# Fitting a minibinder to a Pseudomonas carrier domain

How does a small protein grip a surface where oily side chains sit beside negative charges? Hydrocarbon is readily buried, but a carboxylate gives up its surrounding water reluctantly unless a polar partner takes the water's place. This site, on a carrier domain-containing protein from Pseudomonas, poses both problems at once, with a helix bearing leucine and phenylalanine flanked by aspartates.

The target sequence is: MPVTREDIVDVIRKAKAIEAPDRLRPELSITEQGVDSLGLFSIVLAVQDAYGITNNDAEVDQLQTLDDLVAYANTHSA

The starting minibinder, 72 residues long, is: SNLSPGERAREARKRRMKDGLFAQGDAVQAEMKAVRADYKRYSKAERDRIVKALDKQLIVIVPQIRAVDKMP

The two are predicted to dock like this:
């Protein structure tokens, strides 16, 4: 089943990676919305853990938005 | 697969190193939160500038955490 925006928000919320993840605008940069660099890193770790993503691709630095995380999870959930 | 006693010791050391680095990051985040809440001492522009400077410390800590994962 495809991963949705709501699925990613739920992953972030359950991991307690940041406060109020449902307020993030999904097409905008997470760090430009007030999330610090450790918060973004924690979000990425939570998504990797939730979907069993174990590689250390350099593409992690390109994950800037919730929509990037949705695409990332869909790519790796097959 | 089951880890040997030596492998478990190395993994436990890596977990302790990561826990320490996350604790350092948490302390920086706590300071950022305190600065954001201090409307009496700082203007909005000062709060934003100080928080951005503190985030530079987090930018350094994150690669250190990744480096622990890559240790043998």
């Amino acid at each position: 089943m495809p991963v949705t925006r709501e699925d990613i928000v739920d992953v972030i919320r359950k991991a307690k990676a940041i406060e109020a993840p449902d307020r993030l605008r999904p097409e905008l940069s997470i760090t430009e919305q007030g999330v610090d660099s450790l918060g973004l890193f924690s979000i990425v770790l939570a998504v990797q853990d939730a979907y069993g993503i174990t590689n250390n691709d350099a593409e992690v630095d390109q994950l800037q938005t919730l929509d990037d995380l949705v695409a990332y999870a869909n790519t790796h959930s097959a | 697969s089951n880890l040997s006693p030596g492998e478990r010791a190395r993994e436990a050391r890596k977990r302790r190193m990561k826990d320490g680095l996350f604790a350092q990051g948490d302390a920086v985040q706590a300071e950022m939160k305190a600065v954001r809440a201090d409307y009496k001492r700082y203007s909005k522009a000062e709060r934003d500038r100080i928080v951005k400077a503190l985030d530079k410390q987090l930018i350094v800590i994150v690669p250190q955490i990744r480096a622990v994962d890559k240790m043998p």

All structures and binding effects here are computed, not measured, and they may be mistaken.

The binder starts with two helices against the site. Its first helix presents F22, Q29 and M32, and its second presents D55, L58, V62, I65 and R66. Between them they cover the target's loop residue D36 and its helical residues S37, L38, F41 and D61. Each variant is compared with the parent sequence, meaning the best design so far, and its mutations are carried forward only if it does better.

## Around the target's D36, L38 and F41

What happens when the binder's first helix takes G25→S and Q29→F? The modelled interface deteriorates sharply. In the parent sequence, G25 only grazes the target's L38, while Q29 lies against the target's D36 and L38 and hydrogen-bonds to D36. The variant has no reliable placement, so its contacts are unknown. Phenylalanine cannot donate that hydrogen bond, and serine may crowd the space that glycine leaves open, but either mutation could be responsible.

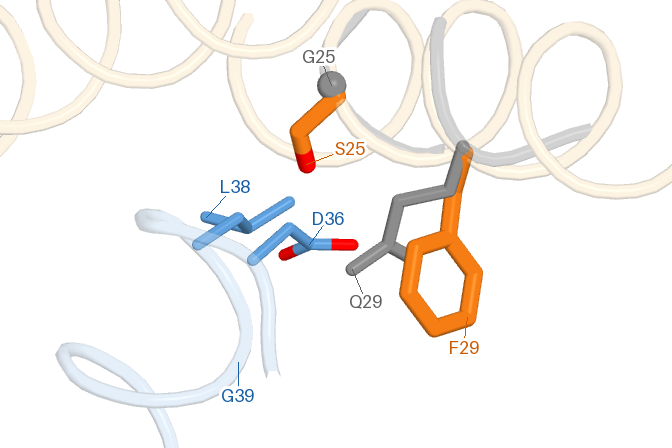
Binder Q29→F and G25→S are laid onto the parent pose near target D36, L38 and G39, with old side chains gray, new ones orange and target residues blue. Here and below, any dashes link polar atoms that lie close in one sampled model; the text follows the consensus of the predictions, so the two can differ.

How does the binder fare with R36→N in its first helix and I65→L in its second? This pair is predicted to weaken binding greatly. The binder's R36 just brushes G34 in the target's loop, and I65 rests on the target's F41. After the mutations, no dependable bound arrangement emerges. Leucine has the same atoms as isoleucine but branches farther from the backbone, so it may meet the ring differently. Losing arginine also removes a positive charge near an acidic surface.

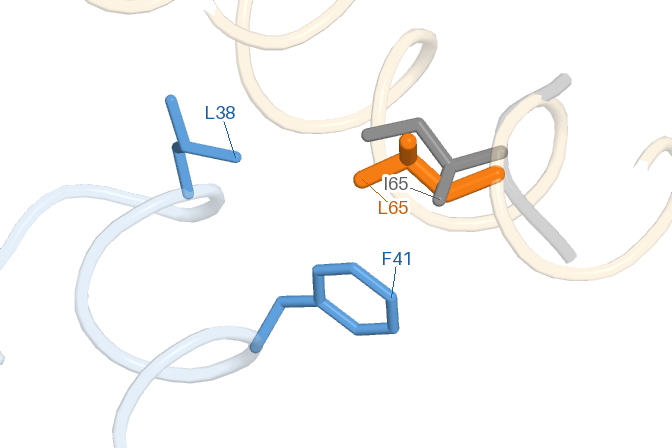
Binder I65→L is overlaid on the parent pose beside target L38 and F41.

What about larger side chains on the binder's second helix, V62→I and I65→W? The predicted effect is strongly negative. V62 normally nestles against the target's L38 and F41, with I65 sharing the F41 ring, and the variant cannot be placed with any certainty. Both replacements are hydrophobic, so the likelier difficulty is shape: an indole takes up much more room than isoleucine.

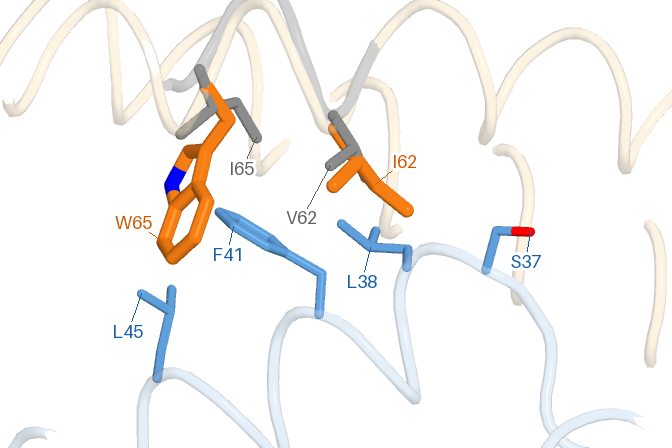
Binder V62→I and I65→W appear on the parent pose with target S37, L38, F41 and L45.

Suppose the binder takes M32→N on its first helix and R66→D on its second: what follows? The combination is predicted to be very harmful. M32 leans on the target's D36, while R66 lies against the target's F41 and forms a salt bridge with its D61. The variant's own contacts are unresolved. An aspartate facing D61 would plausibly turn attraction into repulsion, although the shorter side chain at position 32 may also contribute.

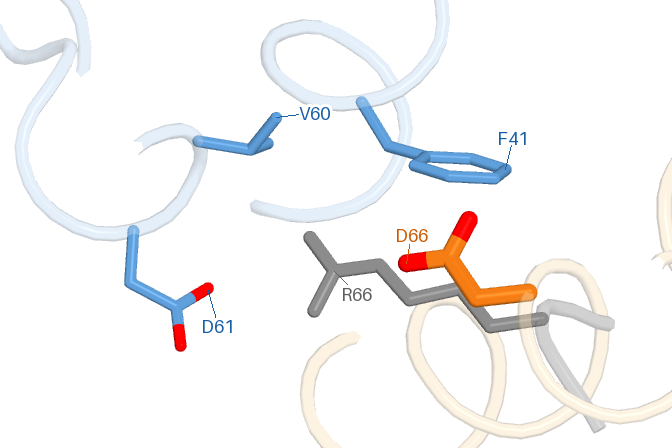
Binder R66→D is superimposed on the parent pose near target F41, V60 and D61.

How do the binder's V62→L and I65→M compare with the parent sequence? The modelled interface deteriorates badly. The original residues sit against the target's F41, with V62 also touching L38, and their replacements yield no trustworthy complex. Valine and isoleucine branch next to the backbone and adopt few shapes, whereas leucine and methionine reach farther. Oiliness alone appears insufficient for at least one of these positions.

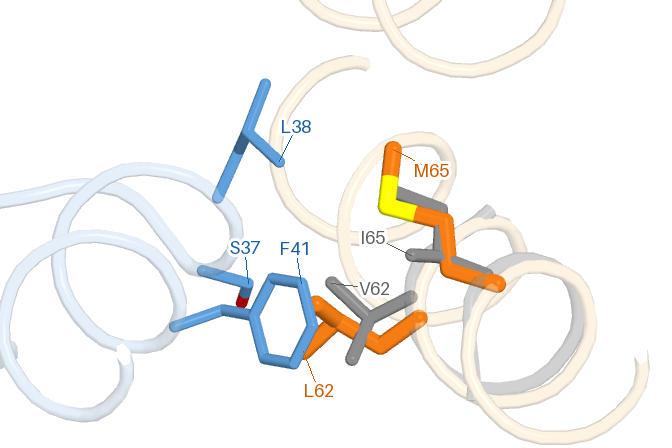
Binder V62→L and I65→M are set on the parent pose beside target S37, L38 and F41.

What does R66→H do to the binder on its own? It is predicted to weaken binding severely. Arginine spans the target's F41 and D61, but with histidine the binder finds no convincing position. Because this mutation comes alone, the loss belongs to position 66. Histidine is shorter and mostly uncharged at neutral pH, which suggests that reach, charge or both matter here.

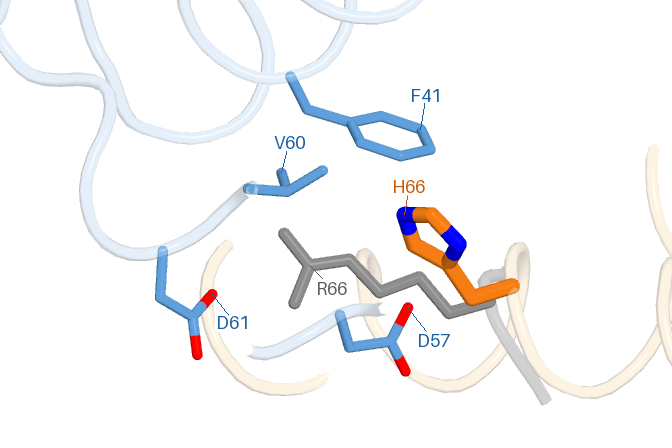
Binder R66→H is shown with target F41, D57, V60 and D61.

And if the binder receives F22→W in its first helix and Y39→K in its loop? The modelled interface improves, and both mutations enter the parent sequence. F22 lies against the target's L38 and F41; W22 keeps those contacts and extends to the target's L45. Binder position 39 has no lasting contact with the target before or after. Wider coverage of the oily patch by the indole is the natural inference, although a contribution from the lysine cannot be excluded.

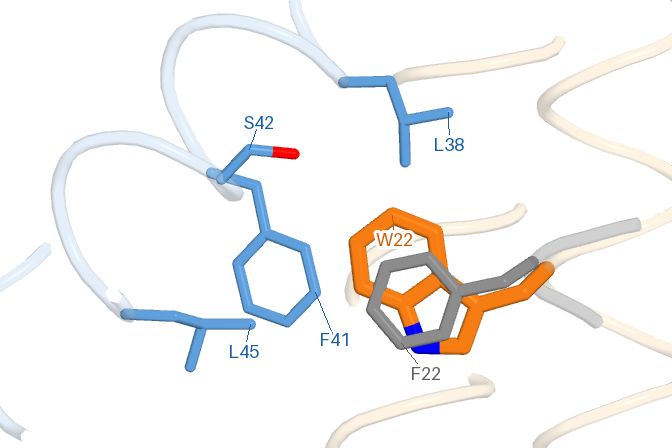
Binder F22→W is shown with target L38, F41, S42 and L45.

What comes of Q29→N and R66→K, which each keep a binder residue within its chemical family? The predicted effect is heavily negative. In the parent sequence, Q29 hydrogen-bonds to the target's D36 and R66 pairs with its D61, while the variant has no well-defined bound state. Asparagine holds its amide one carbon closer to the backbone, and lysine keeps the charge but lacks arginine's broad, flat guanidinium group. Precise geometry probably matters at one or both sites.

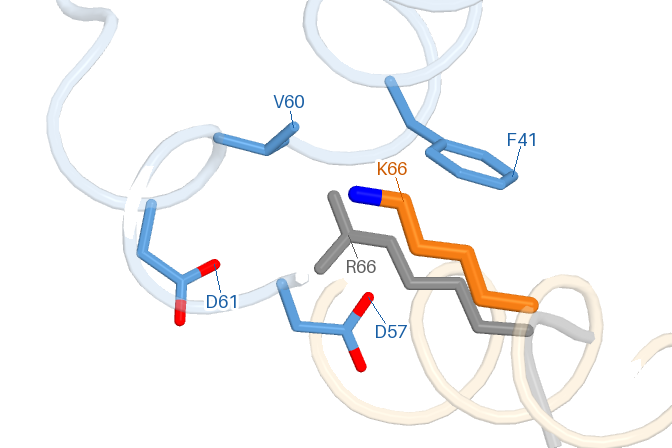
Binder R66→K is laid over the parent pose near target F41, D57, V60 and D61.

## The helices behind the contact surface

What is the effect of K33→A on the binder's first helix together with A53→E on its second? The pair is predicted to be helpful, and the parent sequence gains both. Neither position holds a steady contact with the target in either form, so the contacts do not explain the result. Alanine's preference for helices or the altered surface charge might play a part.

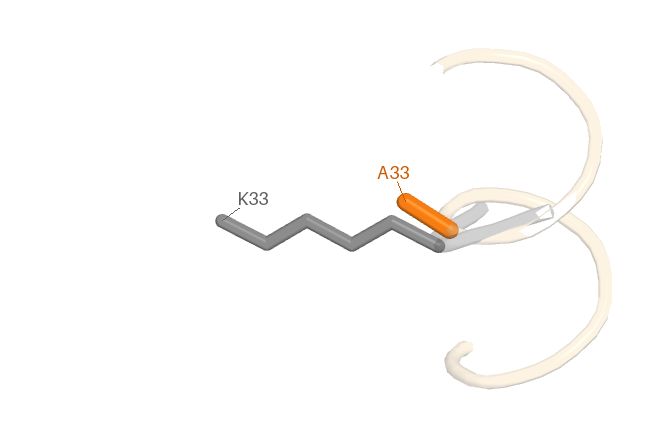
Binder K33→A is shown, with no target residue near enough to draw.

How does the binder respond to P63→A, within its second helix? This mutation is predicted to strengthen binding, and it is carried forward. Neither proline nor alanine here engages the target consistently, but the binder's R66, about a turn away, now also rests against the target's D57. Proline lacks the backbone hydrogen needed for regular helical bonding. Alanine may therefore let the helix present its neighbouring side chains more favorably.

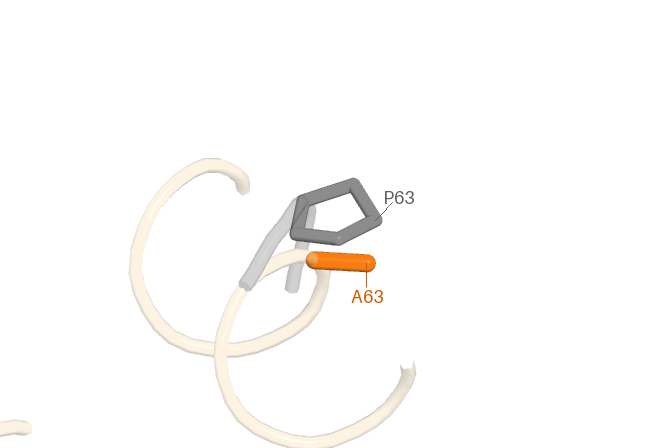
Binder P63→A is shown, with no target residue within drawing range.

## The target's aspartates and their neighbours

What happens with D55→Y, on the binder's second helix? The modelled interface deteriorates steeply, so the parent sequence stands. The binder's D55 sits close to the like charge of the target's D36, but it also fits against D36 and S37 and hydrogen-bonds to both the backbone and the side chain of S37. With tyrosine, no credible complex forms in the model. Any relief from repulsion seems to be outweighed by losing a compact hydrogen-bond acceptor.

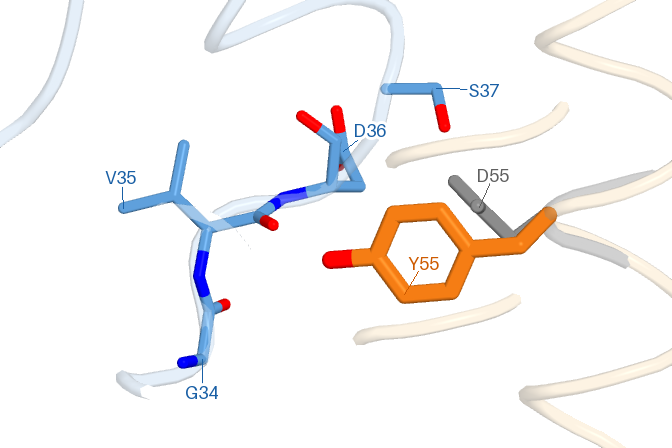
Binder D55→Y is overlaid on the parent pose by target G34, V35, D36 and S37.

What does K70→E do, near the end of the same helix? Its predicted effect is strongly negative. In the current parent sequence, the binder's K70 forms a salt bridge with the target's D57, whereas E70 makes no persistent contact. The reversal removes an attraction and probably adds repulsion, suggesting that even this outlying position responds to the target's charge.

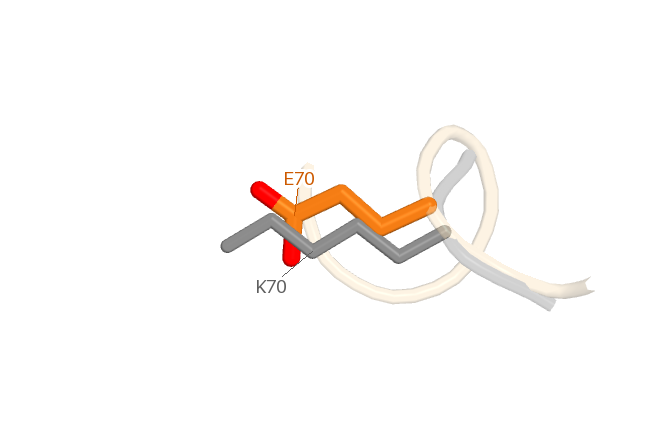
Binder K70→E is shown with the old binder laid onto the new pose and no target residue close enough to draw.

How does L58→P play out in the binder's second helix? It is predicted to be highly damaging. L58 lies against the target's D36 and L38, and the proline variant cannot be positioned reliably. Proline offers less side chain for that contact and can also distort a helix, so the loss may involve both local packing and the placement of the binder's nearby D55 and V62.

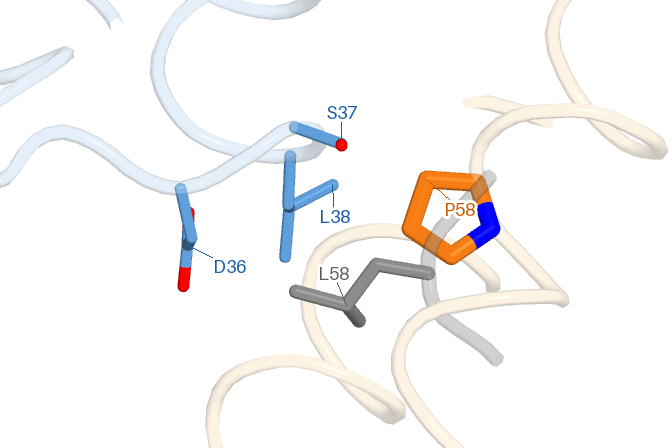
Binder L58→P is shown with target D36, S37 and L38.

What if the binder's acid is lengthened by one carbon, with D55→E? Binding is predicted to weaken markedly. Aspartate makes its hydrogen bonds to the target's S37, while glutamate leaves the bound arrangement uncertain despite carrying the same charge. Taken with the tyrosine result, this suggests that the site needs an acceptor held at just the distance aspartate provides.

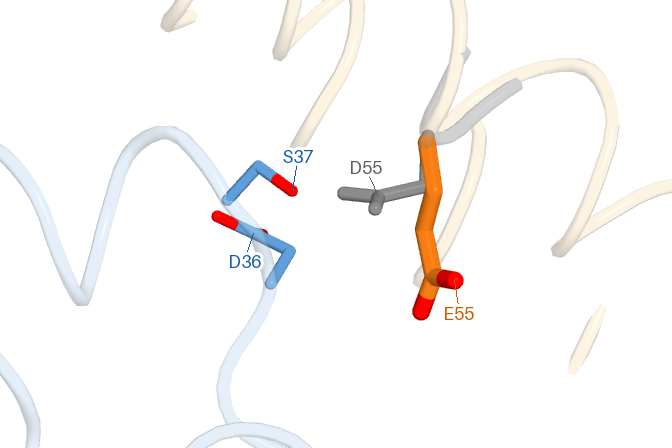
Binder D55→E is placed on the parent pose beside target D36 and S37.

Where do two hydroxyl-bearing replacements, D55→T and R66→Y, leave the binder? The modelled interface deteriorates greatly. In the parent sequence, D55 bonds to the target's S37, and R66 now lies against the target's F41 and D57 while forming salt bridges with D57 and D61. The variant has no dependable placement. Hydroxyls can hydrogen-bond, but they probably replace these charged groups poorly, and the share of each mutation is unknown.

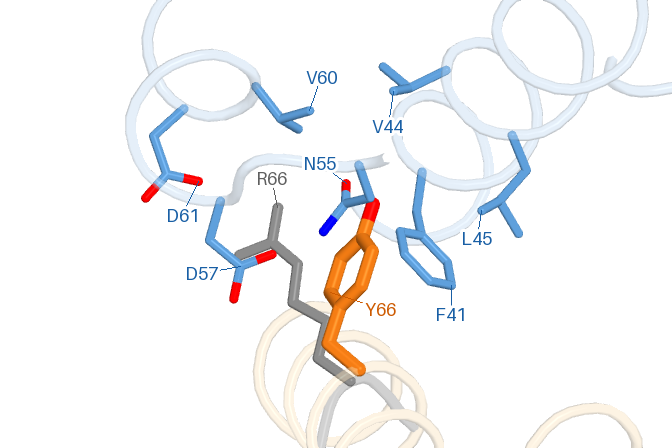
Binder R66→Y is superimposed on the parent pose among target residues including F41, L45, D57 and D61.

What follows from placing glutamates on the binder's first helix, through D26→E and M32→E? The predicted effect is negative, and large. The binder's D26 only skims the target's L38, while M32 rests on the target's D36; the new contacts cannot be established. E32 would bring a negative charge up to D36, a plausible penalty. Since the earlier variant with neutral N32 also fares poorly, losing methionine's packing may matter too, though neither mutation is tested alone.

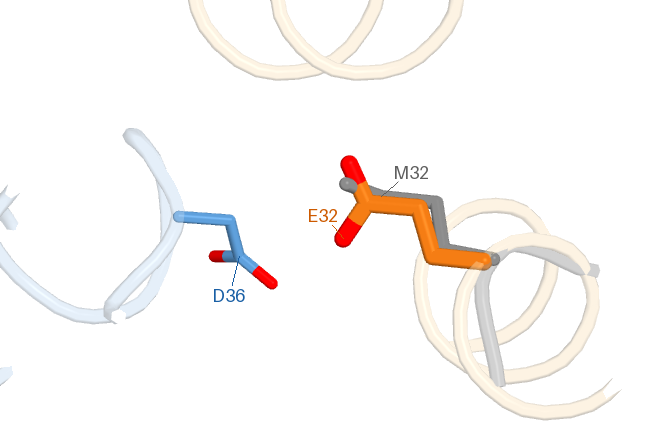
Binder M32→E appears on the parent pose next to target D36.

How does the binder take Q29→W combined with K70→A? Together they are predicted to be very harmful. Q29 supplies a hydrogen bond to the target's D36, and K70 a salt bridge to its D57, and without them no clear binding position emerges. Alanine cannot pair with a charge, and tryptophan, although it has a donor, carries it on a bulky, rigid ring. The variant probably gives up polar contacts on both sides of the site.

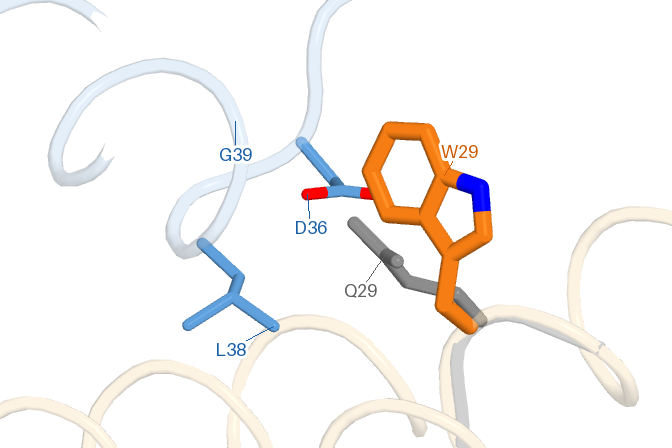
Binder Q29→W is laid onto the parent pose near target D36, L38 and G39.

## The target helix from L38 to L45

What happens when the binder returns to phenylalanine with W22→F and also takes I65→M? The modelled interface deteriorates substantially, and neither mutation is kept. W22 in the parent sequence covers the target's L38, F41, S42 and L45, whereas F22 reaches only L38 and F41. M65 still touches F41, but the binder shifts: its Q29 no longer lies against the target's L38, and its R66 loses its packing against F41 and D57. This fits a benefit from the larger ring, though I65→M also appears in an earlier unfavorable variant and may share the blame.

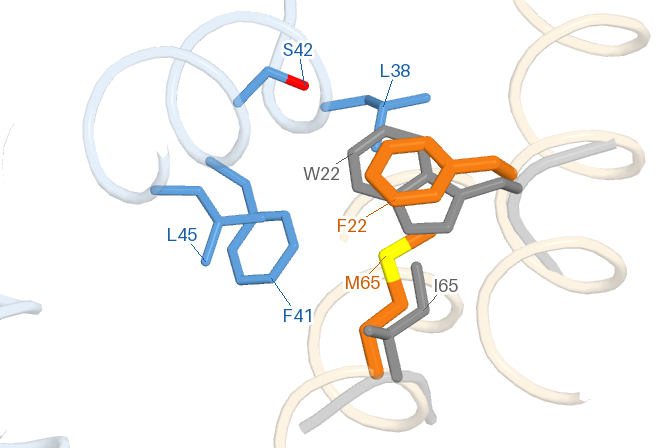
Binder W22→F and I65→M are shown with target L38, F41, S42 and L45.

## The whole interface

The best design overall carries F22→W, K33→A, Y39→K, A53→E and P63→A, and its predicted interface is confident and far better than that of the start.

Its sequence is: SNLSPGERAREARKRRMKDGLWAQGDAVQAEMAAVRADKKRYSKAERDRIVKELDKQLIVIVAQIRAVDKMP

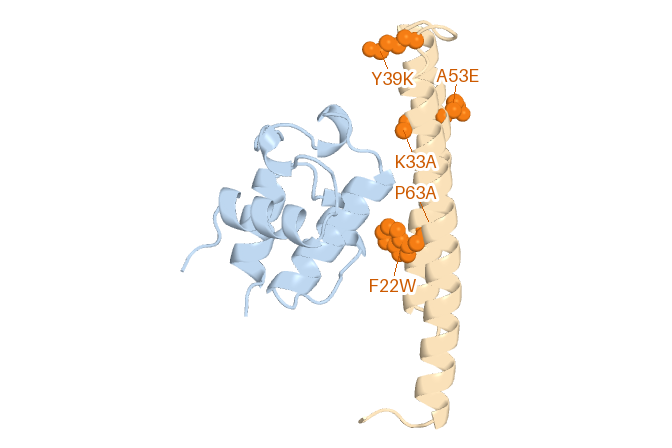
The final complex has the target in pale blue and the binder in pale orange, with side chains that differ from the start as orange spheres.

What, then, does this target want from a binder? Over the target's L38, F41 and L45, the predictions favor a broad aromatic side chain at binder position 22, with tryptophan in the best design, supported by the closely fitted aliphatic residues L58, V62 and I65. At the target's D36 and S37, they favor a short carboxylate at binder position 55, despite the neighbouring like charge. They also favor keeping the binder's Q29 amide and M32 packing, though the evidence there, as at positions 22, 62 and 65, comes from paired mutations.

Opposite the target's D57 and D61, the predictions favor long, positive side chains, the binder's R66 and K70, on a helix with alanine rather than proline at position 63. They argue against acids facing those aspartates, proline within the second helix, and the assumption that a chemically similar side chain will fit equally well.